# Reading an antibody interface on a GFA family protein, one candidate at a time

The target is a GFA family protein, and the sequence shown may be only one of its domains. The binder is an antibody Fv with a heavy chain (HC) and a light chain (LC), each numbered sequentially from its first residue. The interfaces here are model-generated and the effects on binding are predicted from them; nothing is measured.

Target sequence: MTTGTAGAQAPGKHEGAFPCGGCLCSGVRWRVRGALADVVACHCGQCHKTSGHFAAMTHAPLARFDLVEQASLAWYRSSPTVSRGFCRTCGGNLFWREDGADSIYITAGSIDGPSGLTTVAHIFCDVKGDYYDLPTDMPLYPEDL

Starting design: VH: EVQLVQSGAEVKKPGESLKISCKGSGYDFTLYYIHWVRQAPGQRLEWMGSILPRSGKTAYNQKFKDRFVFSLDTSVSTAYLQISSLKAEDTAVYYCARSKKDSLAYWGQGTTVTVSS VL: DIQMTQSPSSVSASVGDRVTITCSASQGILNYLNWYQQKPGKAPKLLIYHASTLQSGVPSRFSGSGSGTDFTLTISSLQPEDFATYYCQYNDQGIGTFGGGTKLEIK

In silico complex, binder last:
Amino acid sequence: MTTGTAGAQAPGKHEGAFPCGGCLCSGVRWRVRGALADVVACHCGQCHKTSGHFAAMTHAPLARFDLVEQASLAWYRSSPTVSRGFCRTCGGNLFWREDGADSIYITAGSIDGPSGLTTVAHIFCDVKGDYYDLPTDMPLYPEDL
Amino acid sequence: EVQLVQSGAEVKKPGESLKISCKGSGYDFTLYYIHWVRQAPGQRLEWMGSILPRSGKTAYNQKFKDRFVFSLDTSVSTAYLQISSLKAEDTAVYYCARSKKDSLAYWGQGTTVTVSS
Amino acid sequence: DIQMTQSPSSVSASVGDRVTITCSASQGILNYLNWYQQKPGKAPKLLIYHASTLQSGVPSRFSGSGSGTDFTLTISSLQPEDFATYYCQYNDQGIGTFGGGTKLEIK
């Protein structure tokens, strides 16, 4: 769900400030100038290994995405077209980005405070870990969207 | 039963174009990647690329970006490979395959394309 | 791009032999490694996915191992129907790259 107060063209109260977040140690800090998308949960093997479960990701346009602090930000190229951002100091998993895309995916768990977001779909469900169940009342996709 | 049925063999001249079809049945066509794989006579398998029917998202092997186009008609559960400006080196068997669990579990029978003067 | 290097390019063996084929990736690919069997004039057939999981209907004499960059297909006791070409393949989220193949011939 959205924050309660402010959009990009009007300064908000600090309750309506732009969404922000970062890793555990604050060596990576991010901000998005505007709304975040609702969450998609990815169960693919890379997300499983990098997140220790599945990766719950929001996203935003790159044009509205700011790295406020990036001293410990590192990138791992996990496939020919995909890079994953993480904190080299504390190990926090933060970003997923496809080459040439105009958006960036951000781990929902890195959001500061209540997000107001909802998980709206699960993807790559056919390769999920064997130790957990999926909800039965929302879209589940065996592969990508 | 999941099946992929491809269009029949083609004999073409250099400079012509063609469109190979791959019709999927026995599953929800929109949920799984379709991959295209080429095999020239006596040669290895070459991955050409893929398309996701739900979104139309494509990925191409760099080698095949220029003259090869993947497309869909989801109303008839069919994926297409179009090859333009055919060259003799395009002579090959072309396969479609459907993914399952990050693998190519289901394959079409292949479409033989011969390009000769 | 990820390169898949498969060896040997060919191997001669007798029925009953144990055969090992290897595949190396140019960078870590976790367990996103599949093995296929192809007989002349036929489409490839999936044998093993996720490095070590047997596809349904594949005989237990086939096994796969490895993770990261180095992977192995093993046939524990070769049967007459196993003479074919074998391919490894990296496959992840709509990307699929094949190794060069290994032709397994009767000695």
């Amino acid at each position: 769900m959205t924050t309660g107060t402010a959009g990009a063209q009007a300064p908000g109260k600090h309750e309506g400030a732009f969404p922000c977040g970062g890793c555990l140690c604050s060596g990576v800090r991010w901000r998005v100038r505007g709304a975040l998308a609702d969450v998609v949960a990815c169960h693919c093997g890379q997300c499983h290994k990098t997140s220790g479960h599945f990766a719950a990701m929001t996203h935003a346009p790159l044009a509205r995405f700011d790295l406020v602090e990036q001293a410990s930000l590192a990138w791992y190229r996990s496939s020919p077209t995909v890079s994953r951002g993480f904190c080299r100091t504390c190990g926090g998993n933060l970003f997923w980005r496809e080459d040439g895309a105009d958006s960036i995916y951000i781990t929902a768990g890195s959001i500061d405070g209540p997000s107001g977001l909802t998980t709206v779909a699960h993807i790559f469900c056919d390769v999920k870990g064997d130790y957990y169940d999926l909800p039965t009342d929302m879209p589940l996709y065996p592969e990508d969207l | 039963e999941v099946q992929l049925v491809q269009s029949g063999a083609e004999v073409k001249k250099p400079g012509e174009s063609l469109k190979i079809s791959c019709k999927g049945s026995g599953y929800d066509f929109t949920l799984y990647y379709i991959h295209w794989v080429r095999q020239a006579p006596g040669q290895r398998l070459e991955w050409m690329g893929s398309i996701l029917p739900r979104s139309g998202k494509t990925a191409y092997n760099q080698k095949f970006k220029d003259r090869f186009v993947f497309s869909l008609d989801t109303s008839v559960s069919t994926a297409y490979l179009q090859i333009s400006s055919l060259k003799a080196e395009d002579t090959a068997v072309y396969y479609c395959a459907r993914s399952k669990k990050d693998s190519l579990a289901y394959w079409g029978q292949g479409t033989t394309v011969t390009v000769s003067s | 791009d990820i390169q898949m290097t498969q060896s040997p390019s060919s191997v001669s063996a007798s029925v009953g032999d144990r055969v090992t084929i290897t595949c190396s990736a140019s960078q870590g690919i976790l367990n996103y490694l599949n093995w296929y069997q192809q007989k002349p004039g036929k489409a490839p057939k999936l044998l093993i996915y996720h490095a070590s999981t047997l596809q349904s209907g594949v005989p237990s004499r086939f096994s796969g191992s490895g993770s990261g960059t180095d992977f192995t297909l093993t046939i524990s006791s070769l049967q007459p129907e196993d003479f074919a070409t074998y391919y490894c393949q990296y496959n992840d989220q709509g990307i699929g790259t094949f190794g060069g193949g290994t032709k397994l011939e009767i000695k």

In the starting model, the heavy chain covers the target's acidic C-terminal stretch. HC Leu31, Tyr32 and Tyr33 lie along target Pro142, Glu143 and Asp144, while HC Leu52 and Arg54 reach target Leu145, and Arg54 also touches target Tyr141. HC Lys57 pairs with target Glu98, and HC Lys101 sits by target Asp126. The light chain covers another patch: LC Leu30 rests on target Gln46 and Lys49, LC Tyr32 meets Gly45 and Gln46, and LC Gln93 touches Cys44 and Phe124. This design is the first template. Each candidate is compared with the current template and replaces it only if predicted to be better.

1. If HC Tyr32Phe, Arg54Phe and Lys100Leu were made together, would you call the result a stronger or weaker binder? Weaker, by prediction, so the template stays. Phe32 still rests on target Pro142 and Glu143, Phe54 still covers Tyr141 and Leu145, and residue 100 remains at the edge of Asp126 and Glu143. The contacts therefore don't explain the loss. One possibility is that the surface misses the polar and charged groups removed, but the three mutations can't be separated.

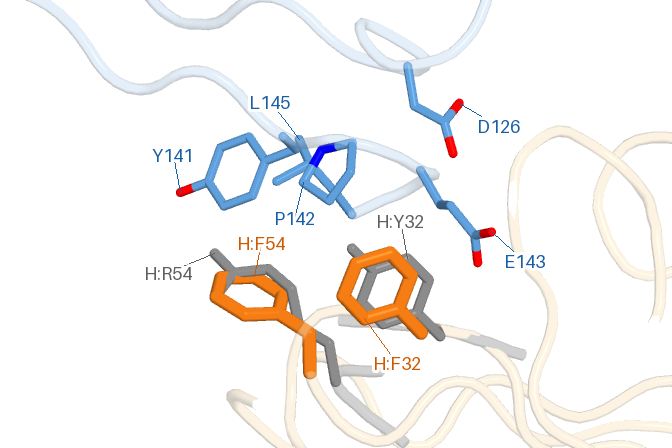
HC Tyr32Phe and Arg54Phe near target Asp126, Tyr141, Pro142, Glu143 and Leu145, with the old side chains in gray, the new ones in orange and the target's residues in blue. Only one of the repeated predictions is pictured each time, with dashes for its possible hydrogen bonds; only those that persist from model to model count as bonds in the text.

2. Rate the trio HC Tyr32Ala, HC Arg54Val and LC His50Val: helps, hurts, or neutral? Hurts, and the predicted drop is large; the template is unchanged. In the template, HC Tyr32 covers target Pro142 and Glu143, HC Arg54 covers Tyr141 and Leu145, and LC His50 only grazes Val127. With the trio in place, the model finds no reliable placement for any of the three. All the new side chains are smaller, so lost contact surface is a plausible cause, though no single mutation can be blamed.

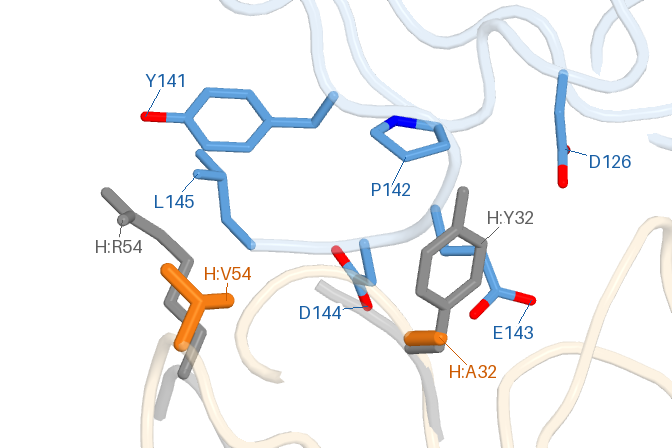
HC Arg54Val and Tyr32Ala near target Asp126, Tyr141, Pro142, Glu143, Asp144 and Leu145.

3. Assume LC Leu30Arg is introduced. Is binding to the target predicted to drop? Yes, and by a wide margin, so LC Leu30 stays. Leu30 lies against target Gln46 and Lys49, whereas Arg30 has no dependable modelled position. The likely problem is charge: arginine brings a positive group to a spot beside a positive target lysine.

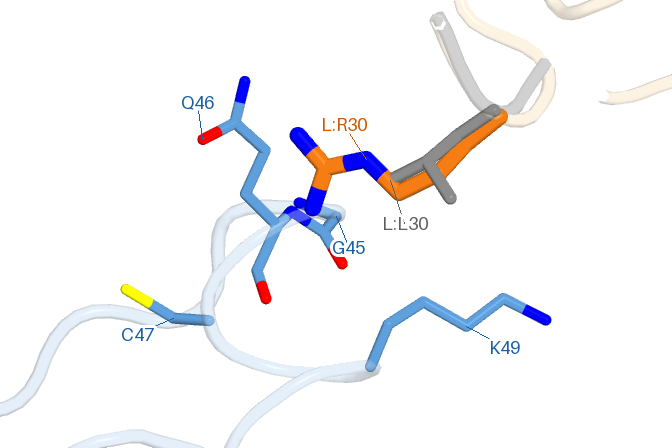
LC Leu30Arg, laid onto the earlier design's pose, near target Gly45, Gln46, Cys47 and Lys49.

4. If you tried HC Asp102Thr in the binder, what outcome for binding would you anticipate? Essentially no change is predicted, and the template keeps Asp102. The aspartate only brushes target Val127; threonine does the same and grazes Glu143 too. Elsewhere, LC Asp92 loses its hydrogen bond to target Gln46. A small side chain swapped for another at the margin may simply have little to give or lose.

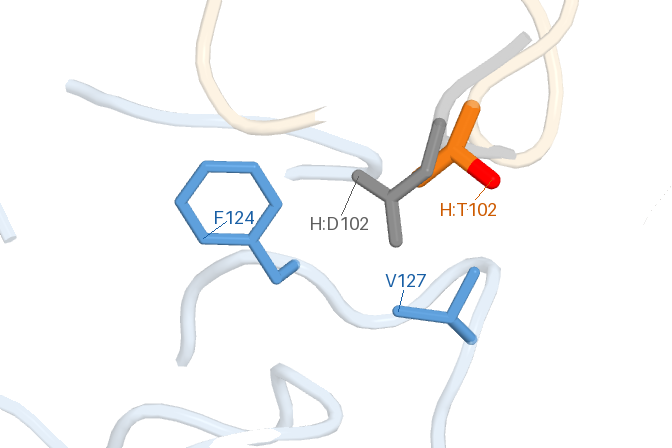
HC Asp102Thr near target Phe124 and Val127.

5. If HC Leu31Phe were made, would you call the result a stronger or weaker binder? Neither; it is predicted to be comparable, and Leu31 is kept. The leucine rests on target Pro142, and the larger phenylalanine reaches Tyr141 as well. Both are hydrophobic, which probably explains why the site accepts either, but the added contact brings no predicted gain.

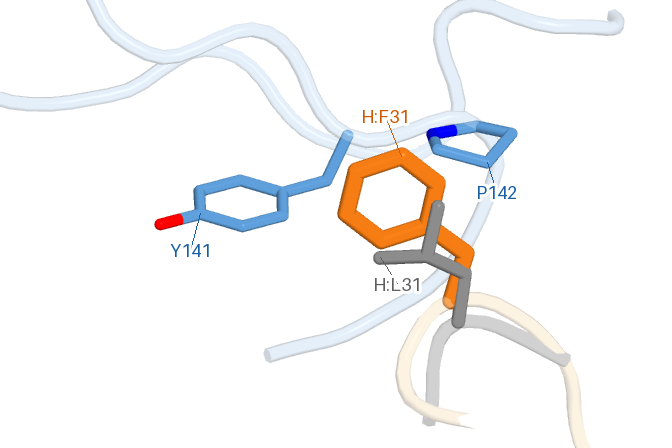
HC Leu31Phe near target Tyr141 and Pro142.

6. Rate HC Arg54Asp: helps, hurts, or neutral? Hurts, with a large predicted loss, and Arg54 remains in the template. The arginine lies over target Tyr141 and Leu145; the aspartate has no trustworthy placement there. Aspartate is short and negatively charged, so it probably can't replace that coverage, and the acidic residues nearby on the target are unlikely to welcome it.

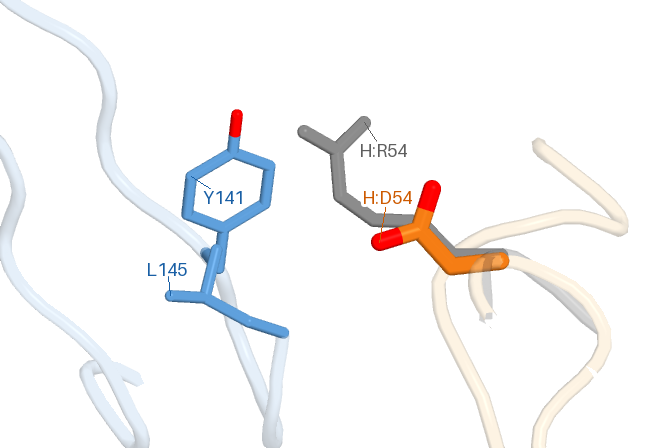
HC Arg54Asp, laid onto the earlier design's pose, near target Tyr141 and Leu145.

7. Assume HC Tyr33His is introduced. Is binding to the target predicted to drop? No, it is predicted to rise, and His33 is carried forward in a new template. Tyr33 packs against target Phe124, Glu143 and Asp144 and hydrogen-bonds to Asp144, while its backbone bonds to Glu143. Histidine keeps the backbone bond and adds a side-chain hydrogen bond to Glu143, but gives up the packing and the Asp144 bond. A polar ring that can pair with an acidic residue may suit this spot better than a bulkier one.

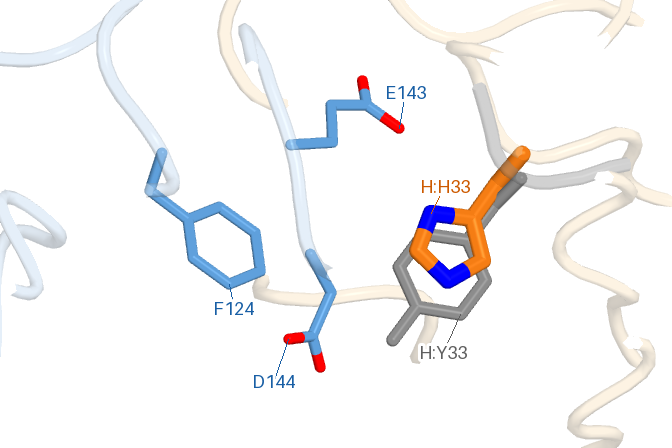
HC Tyr33His near target Phe124, Glu143 and Asp144.

8. If you tried HC Leu52Glu in this His33 template, what outcome for binding would you anticipate? A decline is predicted, so Leu52 stays. The leucine packs against target Asp144. Glutamate touches Leu145 instead and places its negative charge close to that of Asp144, and this repulsion is the likely cost. HC His33 gains a hydrogen bond to Asp144, while HC Arg54 loses its contact with Leu145.

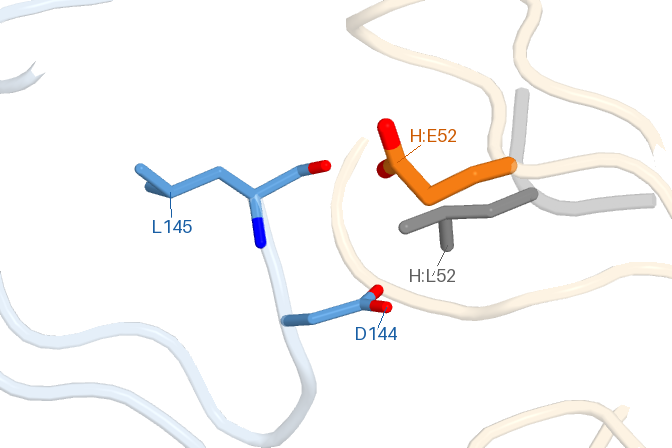
HC Leu52Glu near target Asp144 and Leu145.

9. If HC Lys101Asp were made, would you call the result a stronger or weaker binder? Weaker, according to the prediction, and the template holds on to Lys101. The lysine lies against target Asp126 and its backbone hydrogen-bonds to the same residue. In the candidate neither contact remains, and two negative side chains sit near each other. Swapping attraction for repulsion is the simplest reading.

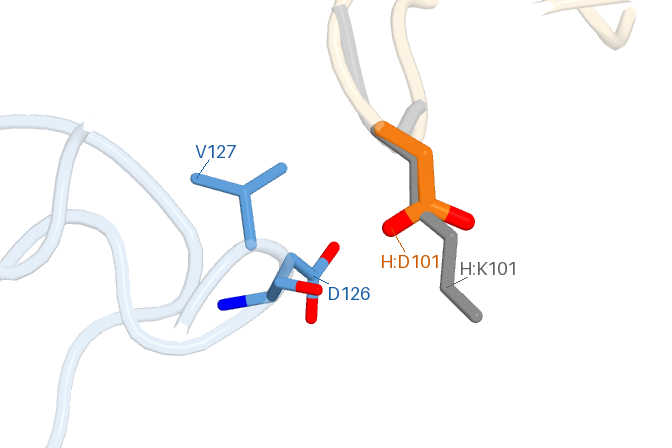
HC Lys101Asp near target Asp126 and Val127.

10. Rate HC Lys101Phe: helps, hurts, or neutral? Hurts, and the predicted loss is large; Lys101 stays again. The lysine's packing and backbone hydrogen bond at target Asp126 give way to a phenylalanine that the model can't place with confidence. An uncharged aromatic ring offers nothing to balance the aspartate's charge, which may be why it fails here.

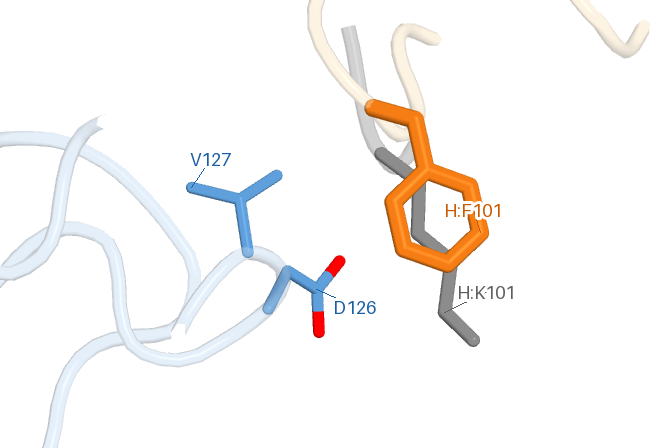
HC Lys101Phe near target Asp126 and Val127.

11. Assume HC Asp102Met is introduced on its own. Is binding to the target predicted to drop? No, it is predicted to stay level, so Asp102 remains for now. Aspartate barely reaches target Val127, whereas methionine packs on both Phe124 and Val127, a natural match between hydrophobic groups. Meanwhile, LC Tyr32 loses its hydrogen bond to the backbone of target Gln46, which may offset the gain.

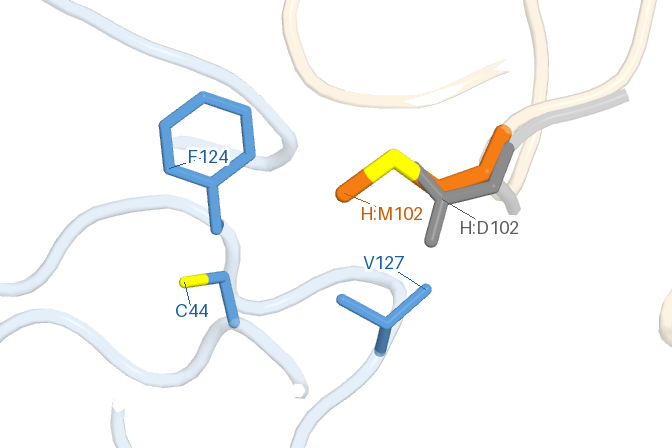
HC Asp102Met near target Cys44, Phe124 and Val127.

12. If you tried LC Tyr32Lys in the binder, what outcome for binding would you anticipate? Essentially no change is predicted, and the template keeps Tyr32. The tyrosine rests on target Gly45 and hydrogen-bonds to the backbone of Gly45 and Gln46; lysine only skims Val127. Hydrogen bonds from HC Arg54 to target Tyr141 and from LC Asp92 to target Gln46 also vanish. With so much lost, a level result isn't explained by the contacts.

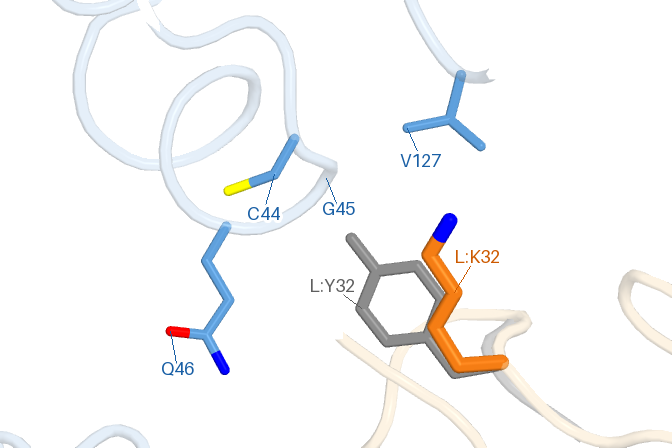
LC Tyr32Lys near target Cys44, Gly45, Gln46 and Val127.

13. If HC Leu52Arg were made, would you call the result a stronger or weaker binder? Weaker, the prediction says, so Leu52 stays. Arginine keeps the packing on target Asp144 and adds a salt bridge to it, which looks attractive. However, HC His33 trades its hydrogen bond to Glu143 for one to Asp144, and HC Arg54 loses its bond to Tyr141. Disturbing these neighbors may cost more than the new charge pair returns.

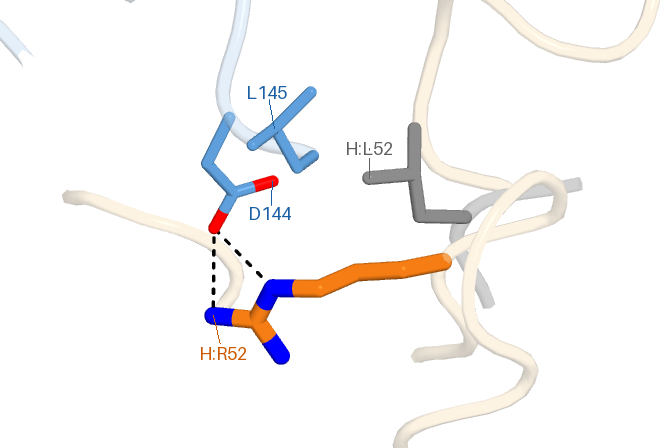
HC Leu52Arg near target Asp144 and Leu145.

14. Rate LC Leu30Ile: helps, hurts, or neutral? Helps, by prediction, and Ile30 joins His33 in the new template. Leucine packs on target Lys49; isoleucine packs on Lys49 and Gly45. LC Tyr32 picks up packing on Val127 but loses its hydrogen bond to the backbone of Gln46. The side chain stays hydrophobic and uncharged, and its different branching may fit this patch a little more closely.

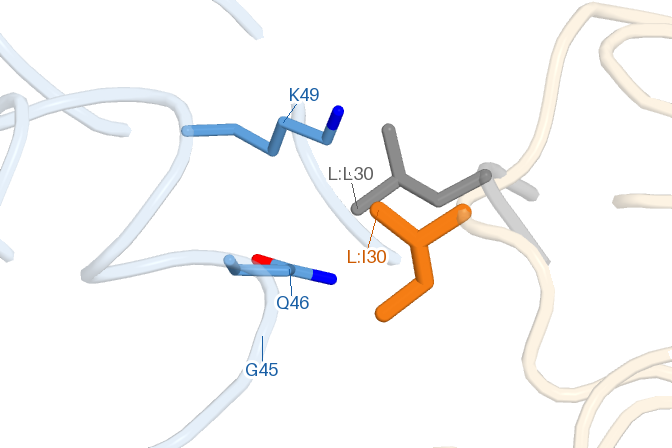
LC Leu30Ile near target Gly45, Gln46 and Lys49.

15. Assume HC Arg54Leu, Lys57Arg and Asp102Met are introduced together. Is binding to the target predicted to drop? No, it is predicted to rise, and all three are carried forward. Leu54 still covers target Tyr141 and Leu145. Arg57 forms a salt bridge with Glu98, where the template's Lys57 has no steady contact. Met102 packs on Phe124 and Val127, and LC Ile30 now reaches Gln46 too. The restored charge pair and added hydrophobic contact plausibly help, but the credit belongs to the group: Met102 alone was predicted level in an earlier template.

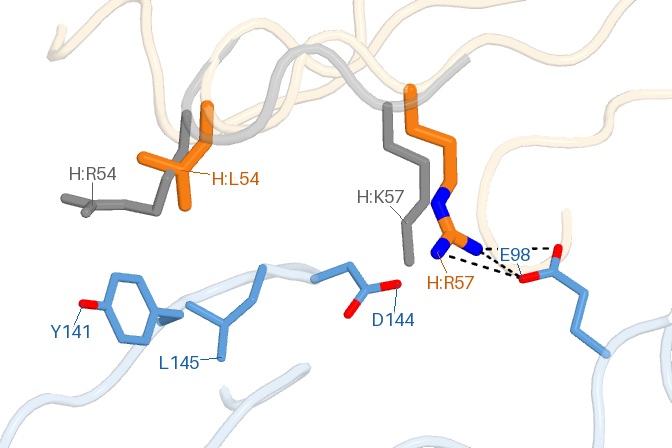
HC Arg54Leu and Lys57Arg near target Glu98, Tyr141, Asp144 and Leu145.

16. If you tried HC Lys100Arg in the binder, what outcome for binding would you anticipate? Essentially no change is predicted, and Lys100 is kept. Both side chains are positive, and both only skirt target Asp126 and Glu143. Like charge replaces like charge at the rim, which probably explains the level result.

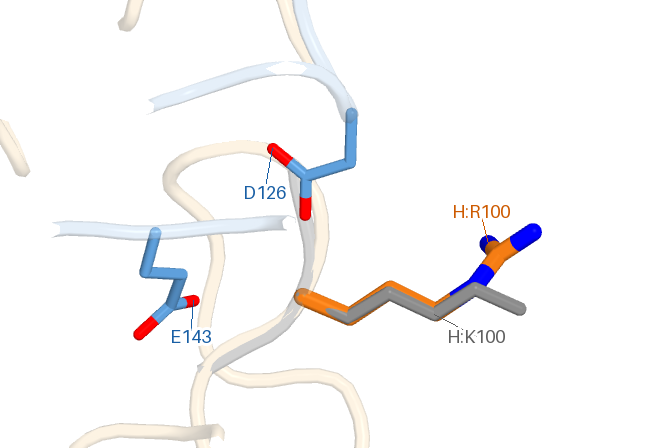
HC Lys100Arg near target Asp126 and Glu143.

The best design overall is therefore the template from the fifteenth candidate. It carries HC Tyr33His, Arg54Leu, Lys57Arg and Asp102Met with LC Leu30Ile, and is predicted to bind far better than the starting design. Whether it really binds is unknown.

Final design: VH: EVQLVQSGAEVKKPGESLKISCKGSGYDFTLYHIHWVRQAPGQRLEWMGSILPLSGRTAYNQKFKDRFVFSLDTSVSTAYLQISSLKAEDTAVYYCARSKKMSLAYWGQGTTVTVSS VL: DIQMTQSPSSVSASVGDRVTITCSASQGIINYLNWYQQKPGKAPKLLIYHASTLQSGVPSRFSGSGSGTDFTLTISSLQPEDFATYYCQYNDQGIGTFGGGTKLEIK

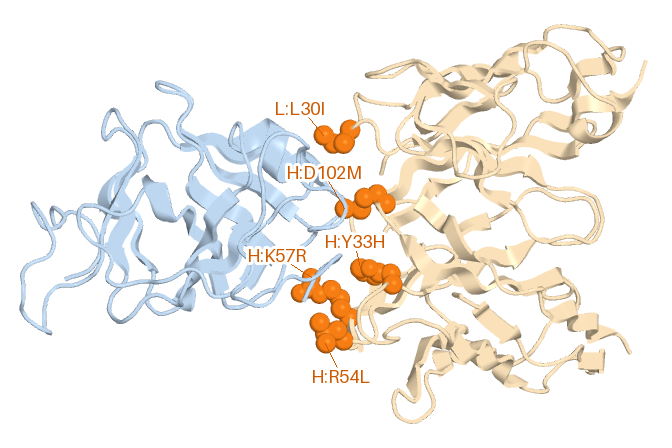
The whole final complex, with the target in pale blue, the binder in pale orange and the side chains that differ from the start as orange spheres.

What does this target want from a binder? The predictions favor matching two kinds of surface. Near its acidic residues, HC 101 should stay lysine beside Asp126, since both aspartate and phenylalanine lose there. HC 33 does well as histidine facing Glu143. Arginine at HC 57 can pair with Glu98, although its benefit was seen only in a group.

The greasier contacts need hydrophobic side chains. HC 52 favors leucine by Asp144 and Leu145, as either charge there is predicted to hurt. HC 31 accepts leucine or phenylalanine against Pro142. LC 30 favors isoleucine over leucine by Gly45, Gln46 and Lys49, and arginine should be avoided. HC 54 needs to cover Tyr141 and Leu145: leucine does so in a winning group, aspartate fails alone, and phenylalanine and valine appear only in losing groups. HC 102 tolerates change, with methionine reaching Phe124 and Val127.

Above all, avoid negative charge at HC 52, 54 and 101, and don't count contacts as proof: several candidates gain one without any predicted benefit.